Biochemist: The target is a DUF433 domain-containing protein from Alphaproteobacteria: MRTFDRITQKPGIMGGKACIRGMRVTAAMVVNQIGAGRDIDEVLADYPYLEREDVLQALQYAAWLAEGKDLALAEEA

The starting binder is a nanobody: QVQLQESGGGLVQPGGSLRLSCAASGFTFSDYSMSWVRQAPGEGREWVSTILVDRDKPYYADSVKGRFTIARDNVKNTLYLLMDSLKSDDTAVYYCARISLDNGLFEYWGQGTQVTVSS

This is the structural model for those sequences.
């Protein structure tokens, strides 16, 4: 079982979105930075309390979610 | 009006100790995660430590782990940095910063307090 020990989710934080280690930085915010063409060091410059592994795990978490959505779409087609 | 005022800096010999304070006003201090960031002469800003609002959980840069302790006093609206085993490389202006509830970026900064560790 893949574990995401750096991904946290609480209803009262960021509307219940997945966040990094209880901070008010969502996994989506981190993934969107990379998707916009920023490298990991640039992301860490803005969020220096994050670690490289946080960024990598956020990306792995997003891939895990996308695999589920892709499967659902493929079954309907 | 959000205000952050650092104090407690000074000149100290290597191996010495200092306690920095950051007095906060103009906002509900207990609602915010807070950080210490330092800037040495000729260098960019370097993150030192963060304390989360939830469970008061501290995080430290590798360069200060085991030597520095971040703490907060929500009654006095004050953030602290206890610095032990100081080295010349710790010489910098130390700033406290408030972390945004909306995007996690540093949004308000103090004016800084100078720490000098003489060799």
């Amino acid at each position: 079982m893949r574990t995401f020990d750096r991904i946290t989710q609480k209803p009262g934080i960021m509307g219940g979105k997945a966040c990094i280690r209880g901070m008010r930085v969502t996994a989506a915010m981190v993934v969107n930075q990379i998707g916009a063409g920023r490298d990991i060091d640039e992301v860490l410059a803005d969020y220096p309390y994050l670690e490289r592994e946080d960024v990598l795990q956020a990306l792995q978490y997003a891939a895990w979610l996308a695999e589920g959505k892709d499967l659902a779409l493929a079954e309907e087609a | 009006q959000v205000q952050l005022q650092e104090s407690g800096g000074g000149l100290v010999q290597p191996g010495g100790s200092l306690r920095l304070s950051c007095a906060a006003s103009g906002f509900t201090f207990s609602d915010y995660s807070m950080s210490w960031v330092r800037q040495a002469p000729g260098e960019g800003r370097e993150w030192v430590s963060t304390i989360l609002v939830d469970r008061d959980k501290p995080y430290y840069a590798d360069s200060v782990k085991g030597r520095f302790t971040i703490a907060r006093d929500n009654v006095k609206n004050t953030l602290y940095l206890l610095m032990d085993s100081l080295k010349s490389d710790d010489t910098a202006v130390y700033y406290c910063a408030r972390i945004s509830l909306d995007n996690g970026l540093f949004e308000y900064w103090g004016q800084g307090t100078q720490v000098t560790v003489s060799s």

How does it sit on the target?

Structural biologist: All structures and binding changes here are computed, not measured in the lab. Numbering runs sequentially along each chain. The binder's Trp47 and Phe106 pack against target Pro48 and Tyr49. In CDR3, Ile99 also meets target Tyr49, Leu105 lies against Asp46 and Tyr47, and Leu101 against Arg24. The backbones of binder Leu101, Asn103 and Gly104 hydrogen-bond to target Arg24, Tyr47 and Tyr49, respectively. In CDR2, Leu52 and Tyr59 share target Met23, Tyr59 also reaches Arg21, and Asp54 forms a salt bridge with target Lys10.

Biochemist: Does mutating the binder's leucine 101 to methionine compromise binding?

Structural biologist: No, it is predicted to roughly match the start, which remains the running best. Methionine, similarly sized and nonpolar, keeps both the packing and the backbone hydrogen bond with target Arg24.

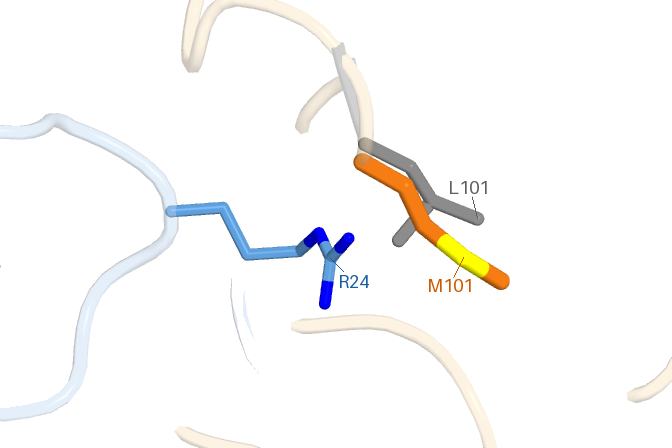
Leucine 101 to methionine beside target Arg24, with the old side chain gray, the new one orange and the target blue. Only one of the repeated predictions is pictured each time, with dashes for its possible hydrogen bonds; the description keeps to bonds found in a majority of the models.

Biochemist: Would leucine 101 to tryptophan be a gain or a loss?

Structural biologist: A predicted loss. Leucine rests against target Arg24, whereas this variant cannot be placed reliably. The rigid double ring may be too bulky for a spot that accepts flexible methionine.

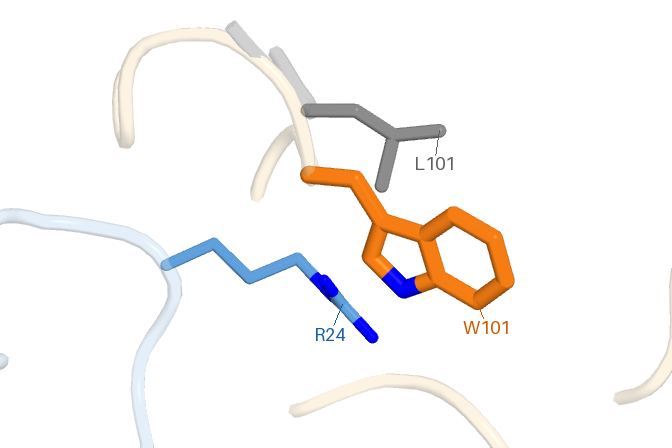
Leucine 101 to tryptophan, with target Arg24.

Biochemist: Tell me whether tyrosine 59 to arginine affects binding.

Structural biologist: It seems to: predicted binding weakens. Tyrosine packs against target Arg21 and Met23, and with arginine the pose is uncertain. Trading a ring for a positive charge beside another arginine is plausibly unfavorable.

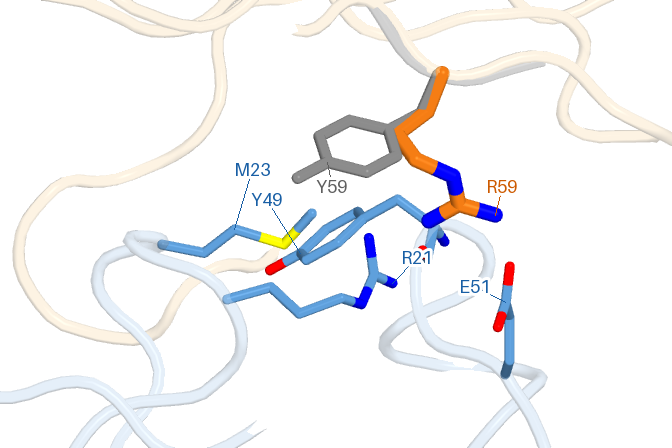
Tyrosine 59 to arginine, laid onto the earlier design's pose, with target Arg21, Met23, Tyr49 and Glu51.

Biochemist: Does leucine 105 to threonine compromise binding relative to the running best?

Structural biologist: Yes, in the prediction it does. Leucine's contact with target Asp46 and Tyr47 gives way to an unsettled arrangement. Threonine is shorter and more polar, so it probably covers that surface poorly.

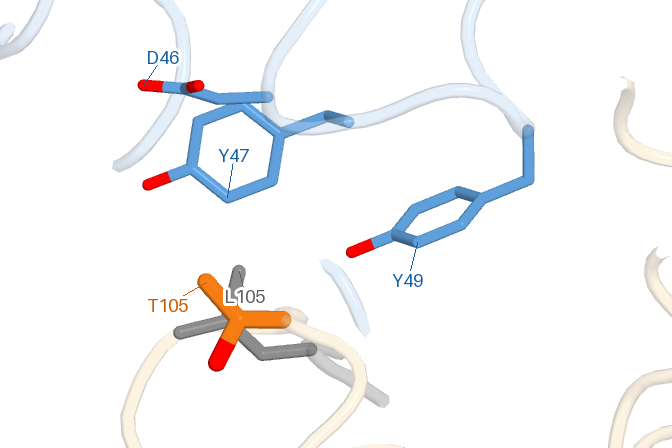
Leucine 105 to threonine, with target Asp46, Tyr47 and Tyr49.

Biochemist: Would phenylalanine 106 to tryptophan be a gain or a loss?

Structural biologist: A loss, as modelled. Phenylalanine sits against target Pro48 and Tyr49, while the variant has no dependable placement. Proline and tyrosine make good partners for an aromatic ring, but the larger indole may not fit.

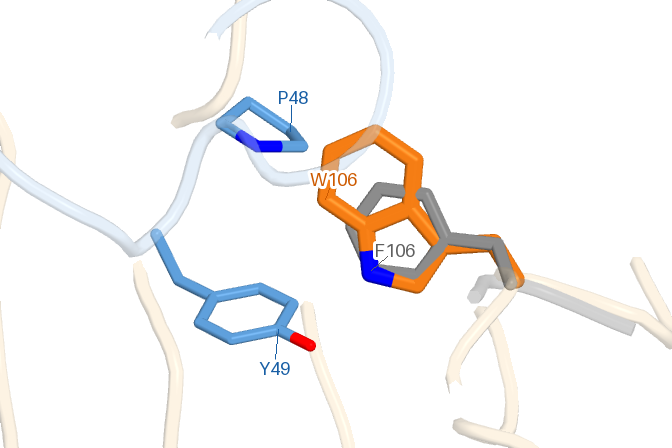
Phenylalanine 106 to tryptophan, laid onto the earlier design's pose, with target Pro48 and Tyr49.

Biochemist: Tell me whether leucine 105 to lysine changes binding.

Structural biologist: It appears to: computed binding drops. Lysine could in principle pair with target Asp46, but no trustworthy pose emerges. Leucine's nonpolar packing on Asp46 and Tyr47 seems more useful than a complementary charge.

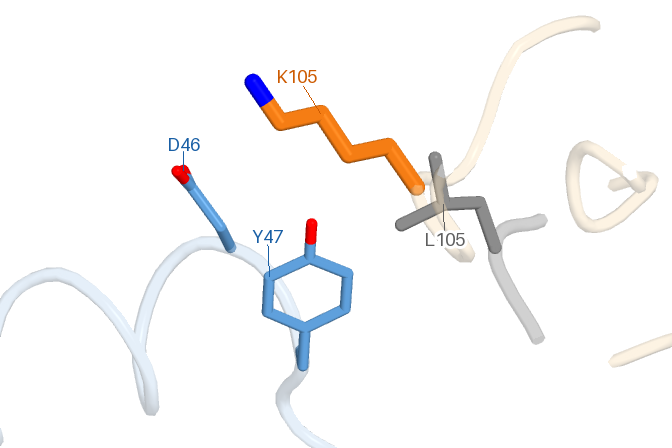
Leucine 105 to lysine, with target Asp46 and Tyr47.

Biochemist: Does leucine 105 to glycine compromise binding?

Structural biologist: Yes, weaker binding is expected, and the pose is doubtful. Glycine removes the side chain that meets target Asp46 and Tyr47, and it may also loosen CDR3.

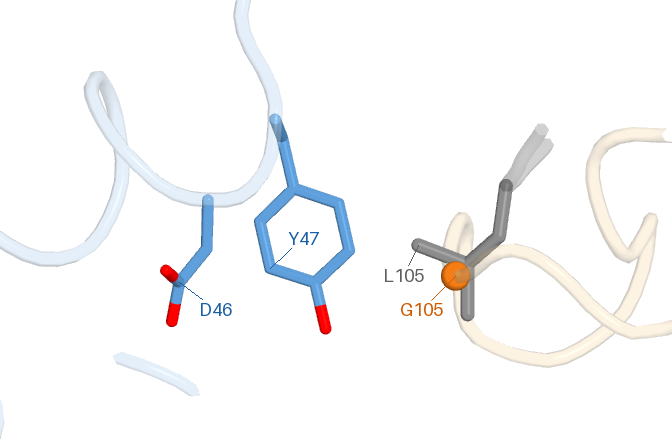
Leucine 105 to glycine, with target Asp46 and Tyr47.

Biochemist: Is tyrosine 59 to lysine a gain or a loss?

Structural biologist: A predicted loss. Tyrosine's packing on target Arg21 and Met23 has no clear replacement, since the variant's placement is unreliable. As with arginine, the missing ring, the added charge or both could be responsible.

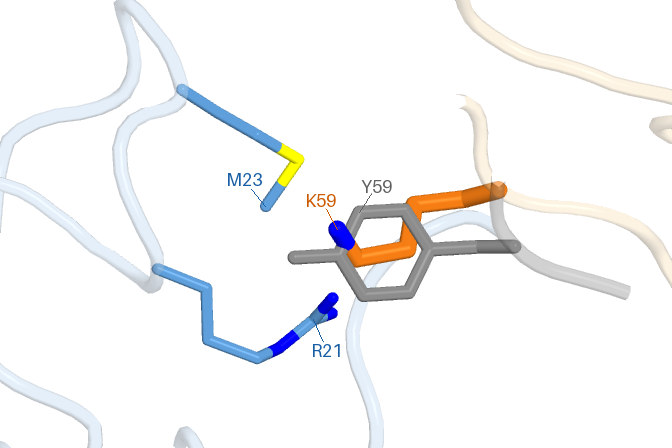
Tyrosine 59 to lysine, with target Arg21 and Met23.

Biochemist: Tell me whether leucine 52 to aspartate affects binding.

Structural biologist: It doesn't appear to: the prediction is about level, so leucine stays. Leucine packs against target Met23, whereas the aspartate variant has no well-defined pose. The contacts don't explain the tie.

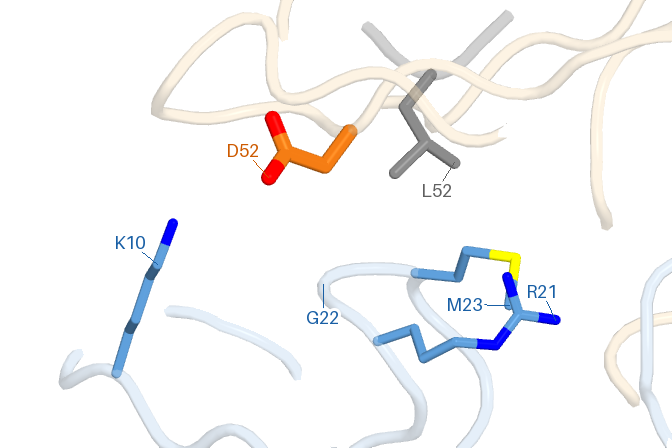
Leucine 52 to aspartate, with target Lys10, Arg21, Gly22 and Met23.

Biochemist: Does asparagine 103 to leucine compromise binding?

Structural biologist: Yes, modelled binding suffers, and the placement becomes uncertain. Asparagine bonds to target Tyr47 through its backbone, so the effect may be indirect: it readily adopts turn conformations that leucine disfavors.

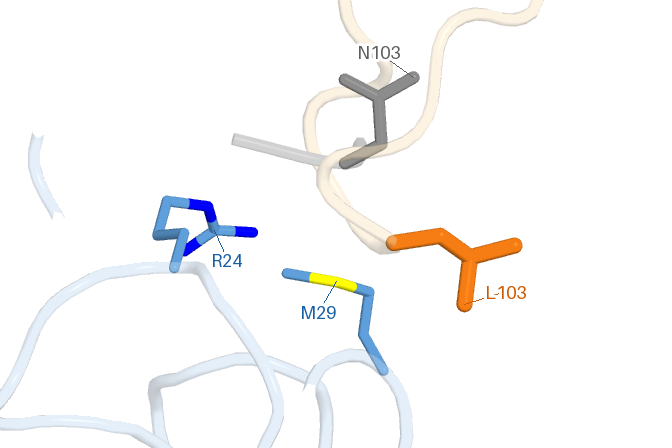
Asparagine 103 to leucine, with target Arg24 and Met29.

Biochemist: Would phenylalanine 106 to leucine be a gain or a loss?

Structural biologist: A computed loss, without a reliable pose. Leucine is still hydrophobic, but it lacks the flat aromatic face that probably suits target Pro48 and Tyr49.

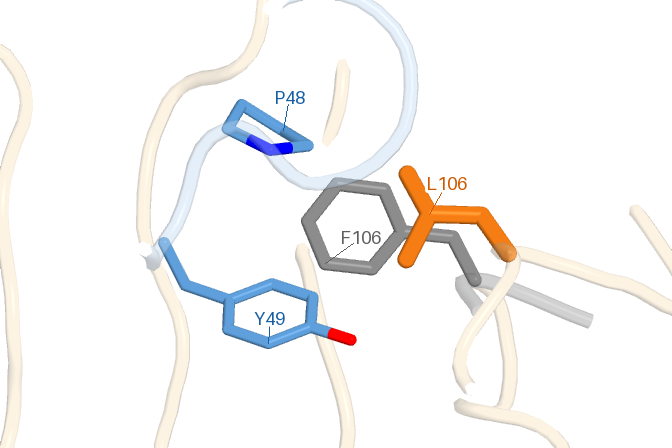
Phenylalanine 106 to leucine, with target Pro48 and Tyr49.

Biochemist: Tell me whether valine 53 to aspartate affects binding.

Structural biologist: It seems to: predicted binding improves, and this variant becomes the running best. Valine makes no consistent target contact, while aspartate forms a salt bridge with target Arg24. Binder Leu101 loses its backbone hydrogen bond to that arginine, but the new charge pair apparently outweighs the cost.

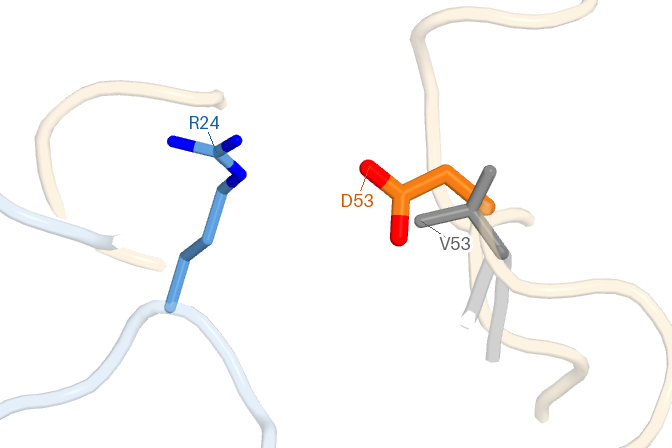
Valine 53 to aspartate, with target Arg24.

Biochemist: With Asp53 in place, does leucine 52 to isoleucine compromise binding?

Structural biologist: Yes, according to the prediction. Both side chains pack against target Met23, so the contacts offer no explanation. Branching closer to the backbone may subtly worsen the fit.

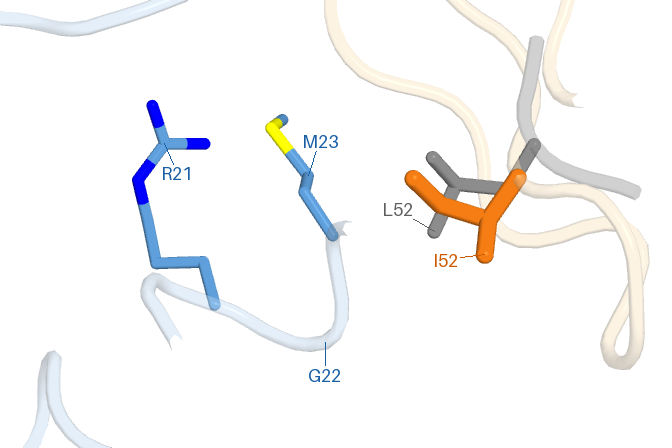
Leucine 52 to isoleucine, with target Arg21, Gly22 and Met23.

Biochemist: Would leucine 101 to methionine be a gain or a loss on this background?

Structural biologist: A predicted gain, and the mutation joins Asp53 in the running best. Leucine packs against target Arg24, while methionine only grazes Met14 and Arg24, which hardly accounts for the improvement. The same mutation is neutral in the starting design, so perhaps a flexible chain helps once binder Asp53 engages that arginine.

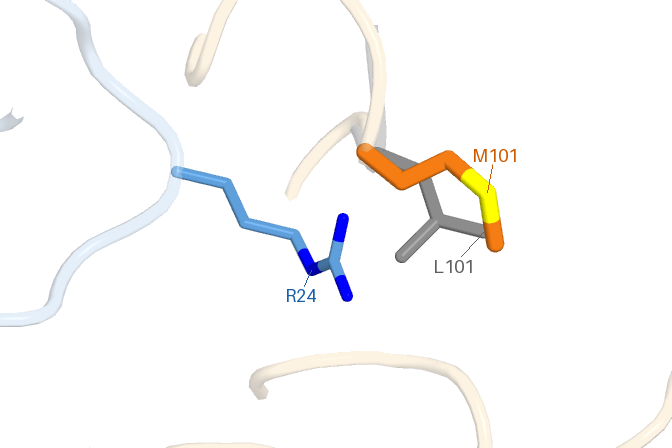
Leucine 101 to methionine, with target Arg24.

Biochemist: Tell me whether asparagine 103 to tyrosine affects binding.

Structural biologist: It seems to: modelled binding weakens sharply. Asparagine has its backbone bond to target Tyr47, whereas this variant finds no convincing placement. Like leucine, tyrosine may be too bulky or distort the loop.

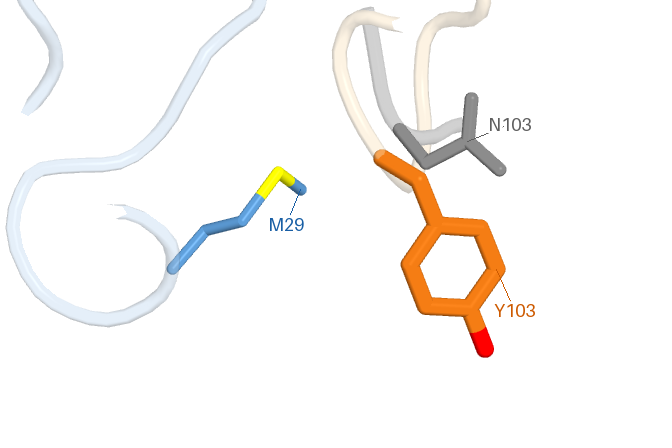
Asparagine 103 to tyrosine, with target Met29.

Biochemist: Does leucine 105 to phenylalanine compromise binding?

Structural biologist: Yes, severely in the prediction, and the pose is unresolved. Hydrophobicity alone seems insufficient against target Asp46 and Tyr47, where leucine's size and branched shape probably matter too.

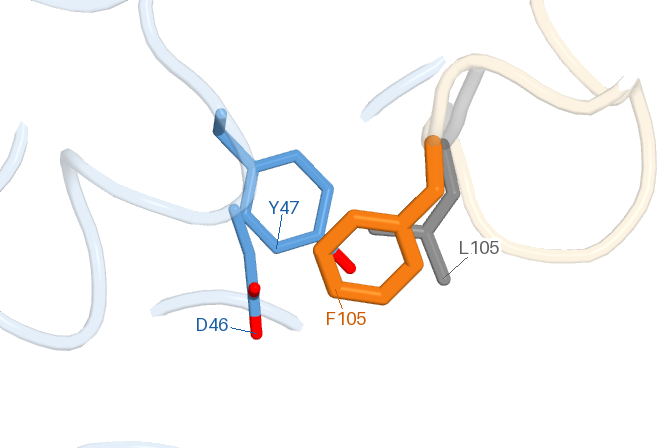
Leucine 105 to phenylalanine, laid onto the earlier design's pose, with target Asp46 and Tyr47.

Biochemist: Would tyrosine 59 to tryptophan be a gain or a loss?

Structural biologist: A large predicted loss. In the running best, tyrosine packs against target Arg21 and Met23 and hydrogen-bonds to the Arg21 backbone. Tryptophan keeps Met23 but switches to target Tyr49, packing there and bonding to its backbone. Those contacts apparently cannot replace the hold on Arg21.

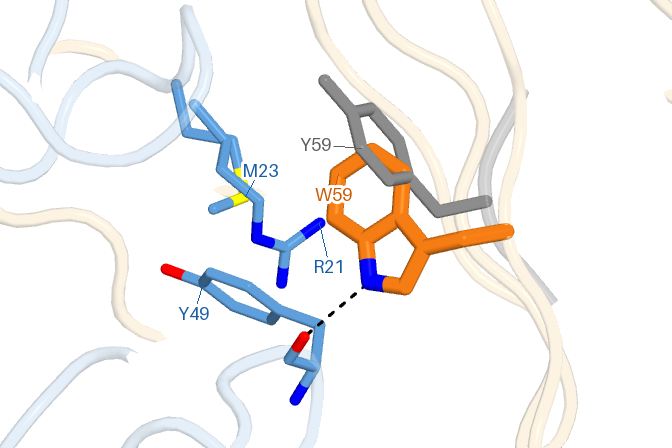
Tyrosine 59 to tryptophan, with target Arg21, Met23 and Tyr49.

Biochemist: Tell me whether arginine 55 to aspartate affects binding.

Structural biologist: It seems to: computed binding improves, and the running best takes on this mutation. Arginine puts a positive charge near target Lys10, and aspartate turns that likely repulsion into a salt bridge. Neighboring binder Asp54 also gains packing against target Ile13.

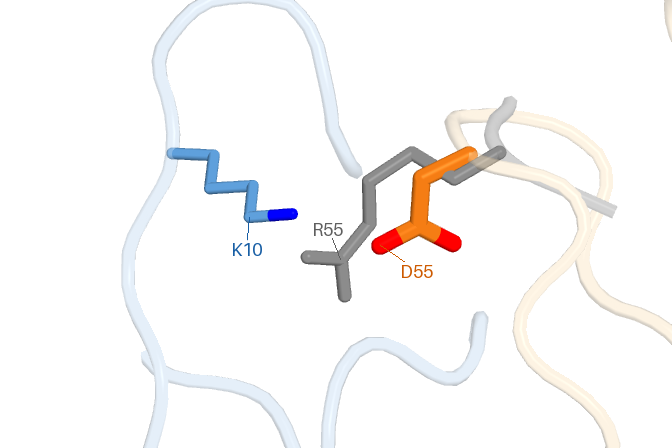
Arginine 55 to aspartate, with target Lys10.

Biochemist: Does phenylalanine 106 to valine compromise binding?

Structural biologist: Yes, it is expected to bind far more weakly, and its placement is unclear. Valine is probably too short to cover target Pro48 and Tyr49 as the phenyl ring does.

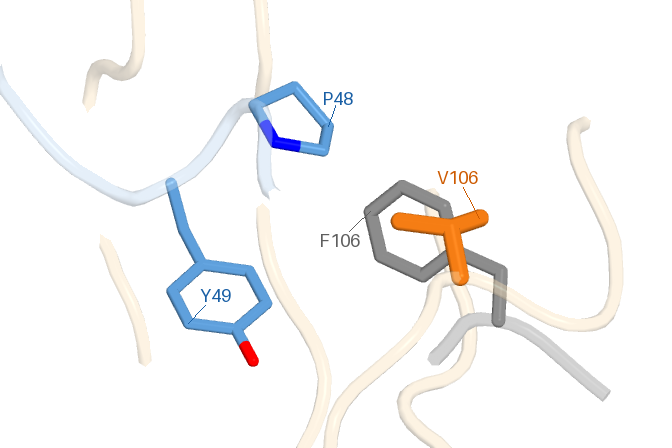
Phenylalanine 106 to valine, with target Pro48 and Tyr49.

Biochemist: Which variant ranks highest overall?

Structural biologist: The one combining valine 53 to aspartate, arginine 55 to aspartate and leucine 101 to methionine. It is predicted to bind far better than the start, with a confidently modelled interface. Its sequence is: QVQLQESGGGLVQPGGSLRLSCAASGFTFSDYSMSWVRQAPGEGREWVSTILDDDDKPYYADSVKGRFTIARDNVKNTLYLLMDSLKSDDTAVYYCARISMDNGLFEYWGQGTQVTVSS

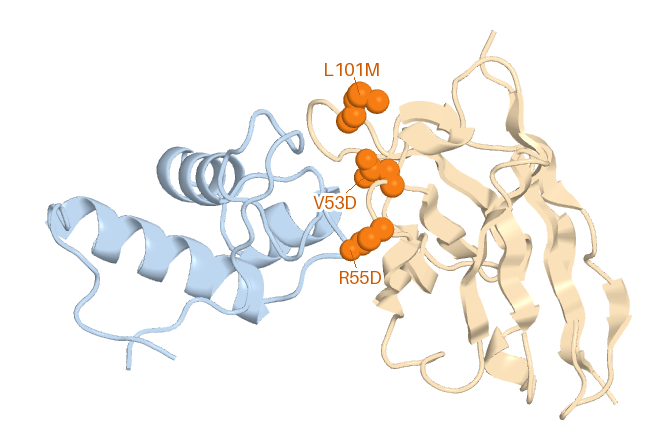
The whole final complex, with the target pale blue, the binder pale orange and side chains that differ from the start as orange spheres.

Biochemist: What does this target want from a binder?

Structural biologist: The predictions favor an acidic CDR2 facing the target's basic loop residues: binder Asp53 pairs with target Arg24, and binder Asp54 and Asp55 with target Lys10. Nearby, they favor leucine at binder position 52, against target Gly22 and Met23, and tyrosine at 59, offering both a ring and a hydrogen bond to target Arg21.

Along target Asp46 to Tyr49, they favor closely fitted nonpolar side chains: leucine at binder position 105 and phenylalanine at 106, with asparagine at 103 making a backbone hydrogen bond. Binder Trp47 and Ile99 add packing, and the Gly104 backbone bonds to target Arg24 and Tyr49, though no variant tests those positions. Methionine is preferred at binder position 101 once Asp53 is present.

On the binder, the predictions argue against positive charge at 55 or 59, tryptophan at 59, 101 or 106, isoleucine at 52, and bulky replacements at 103. At 105 and 106, every substitution tried, whether smaller or larger, weakens predicted binding.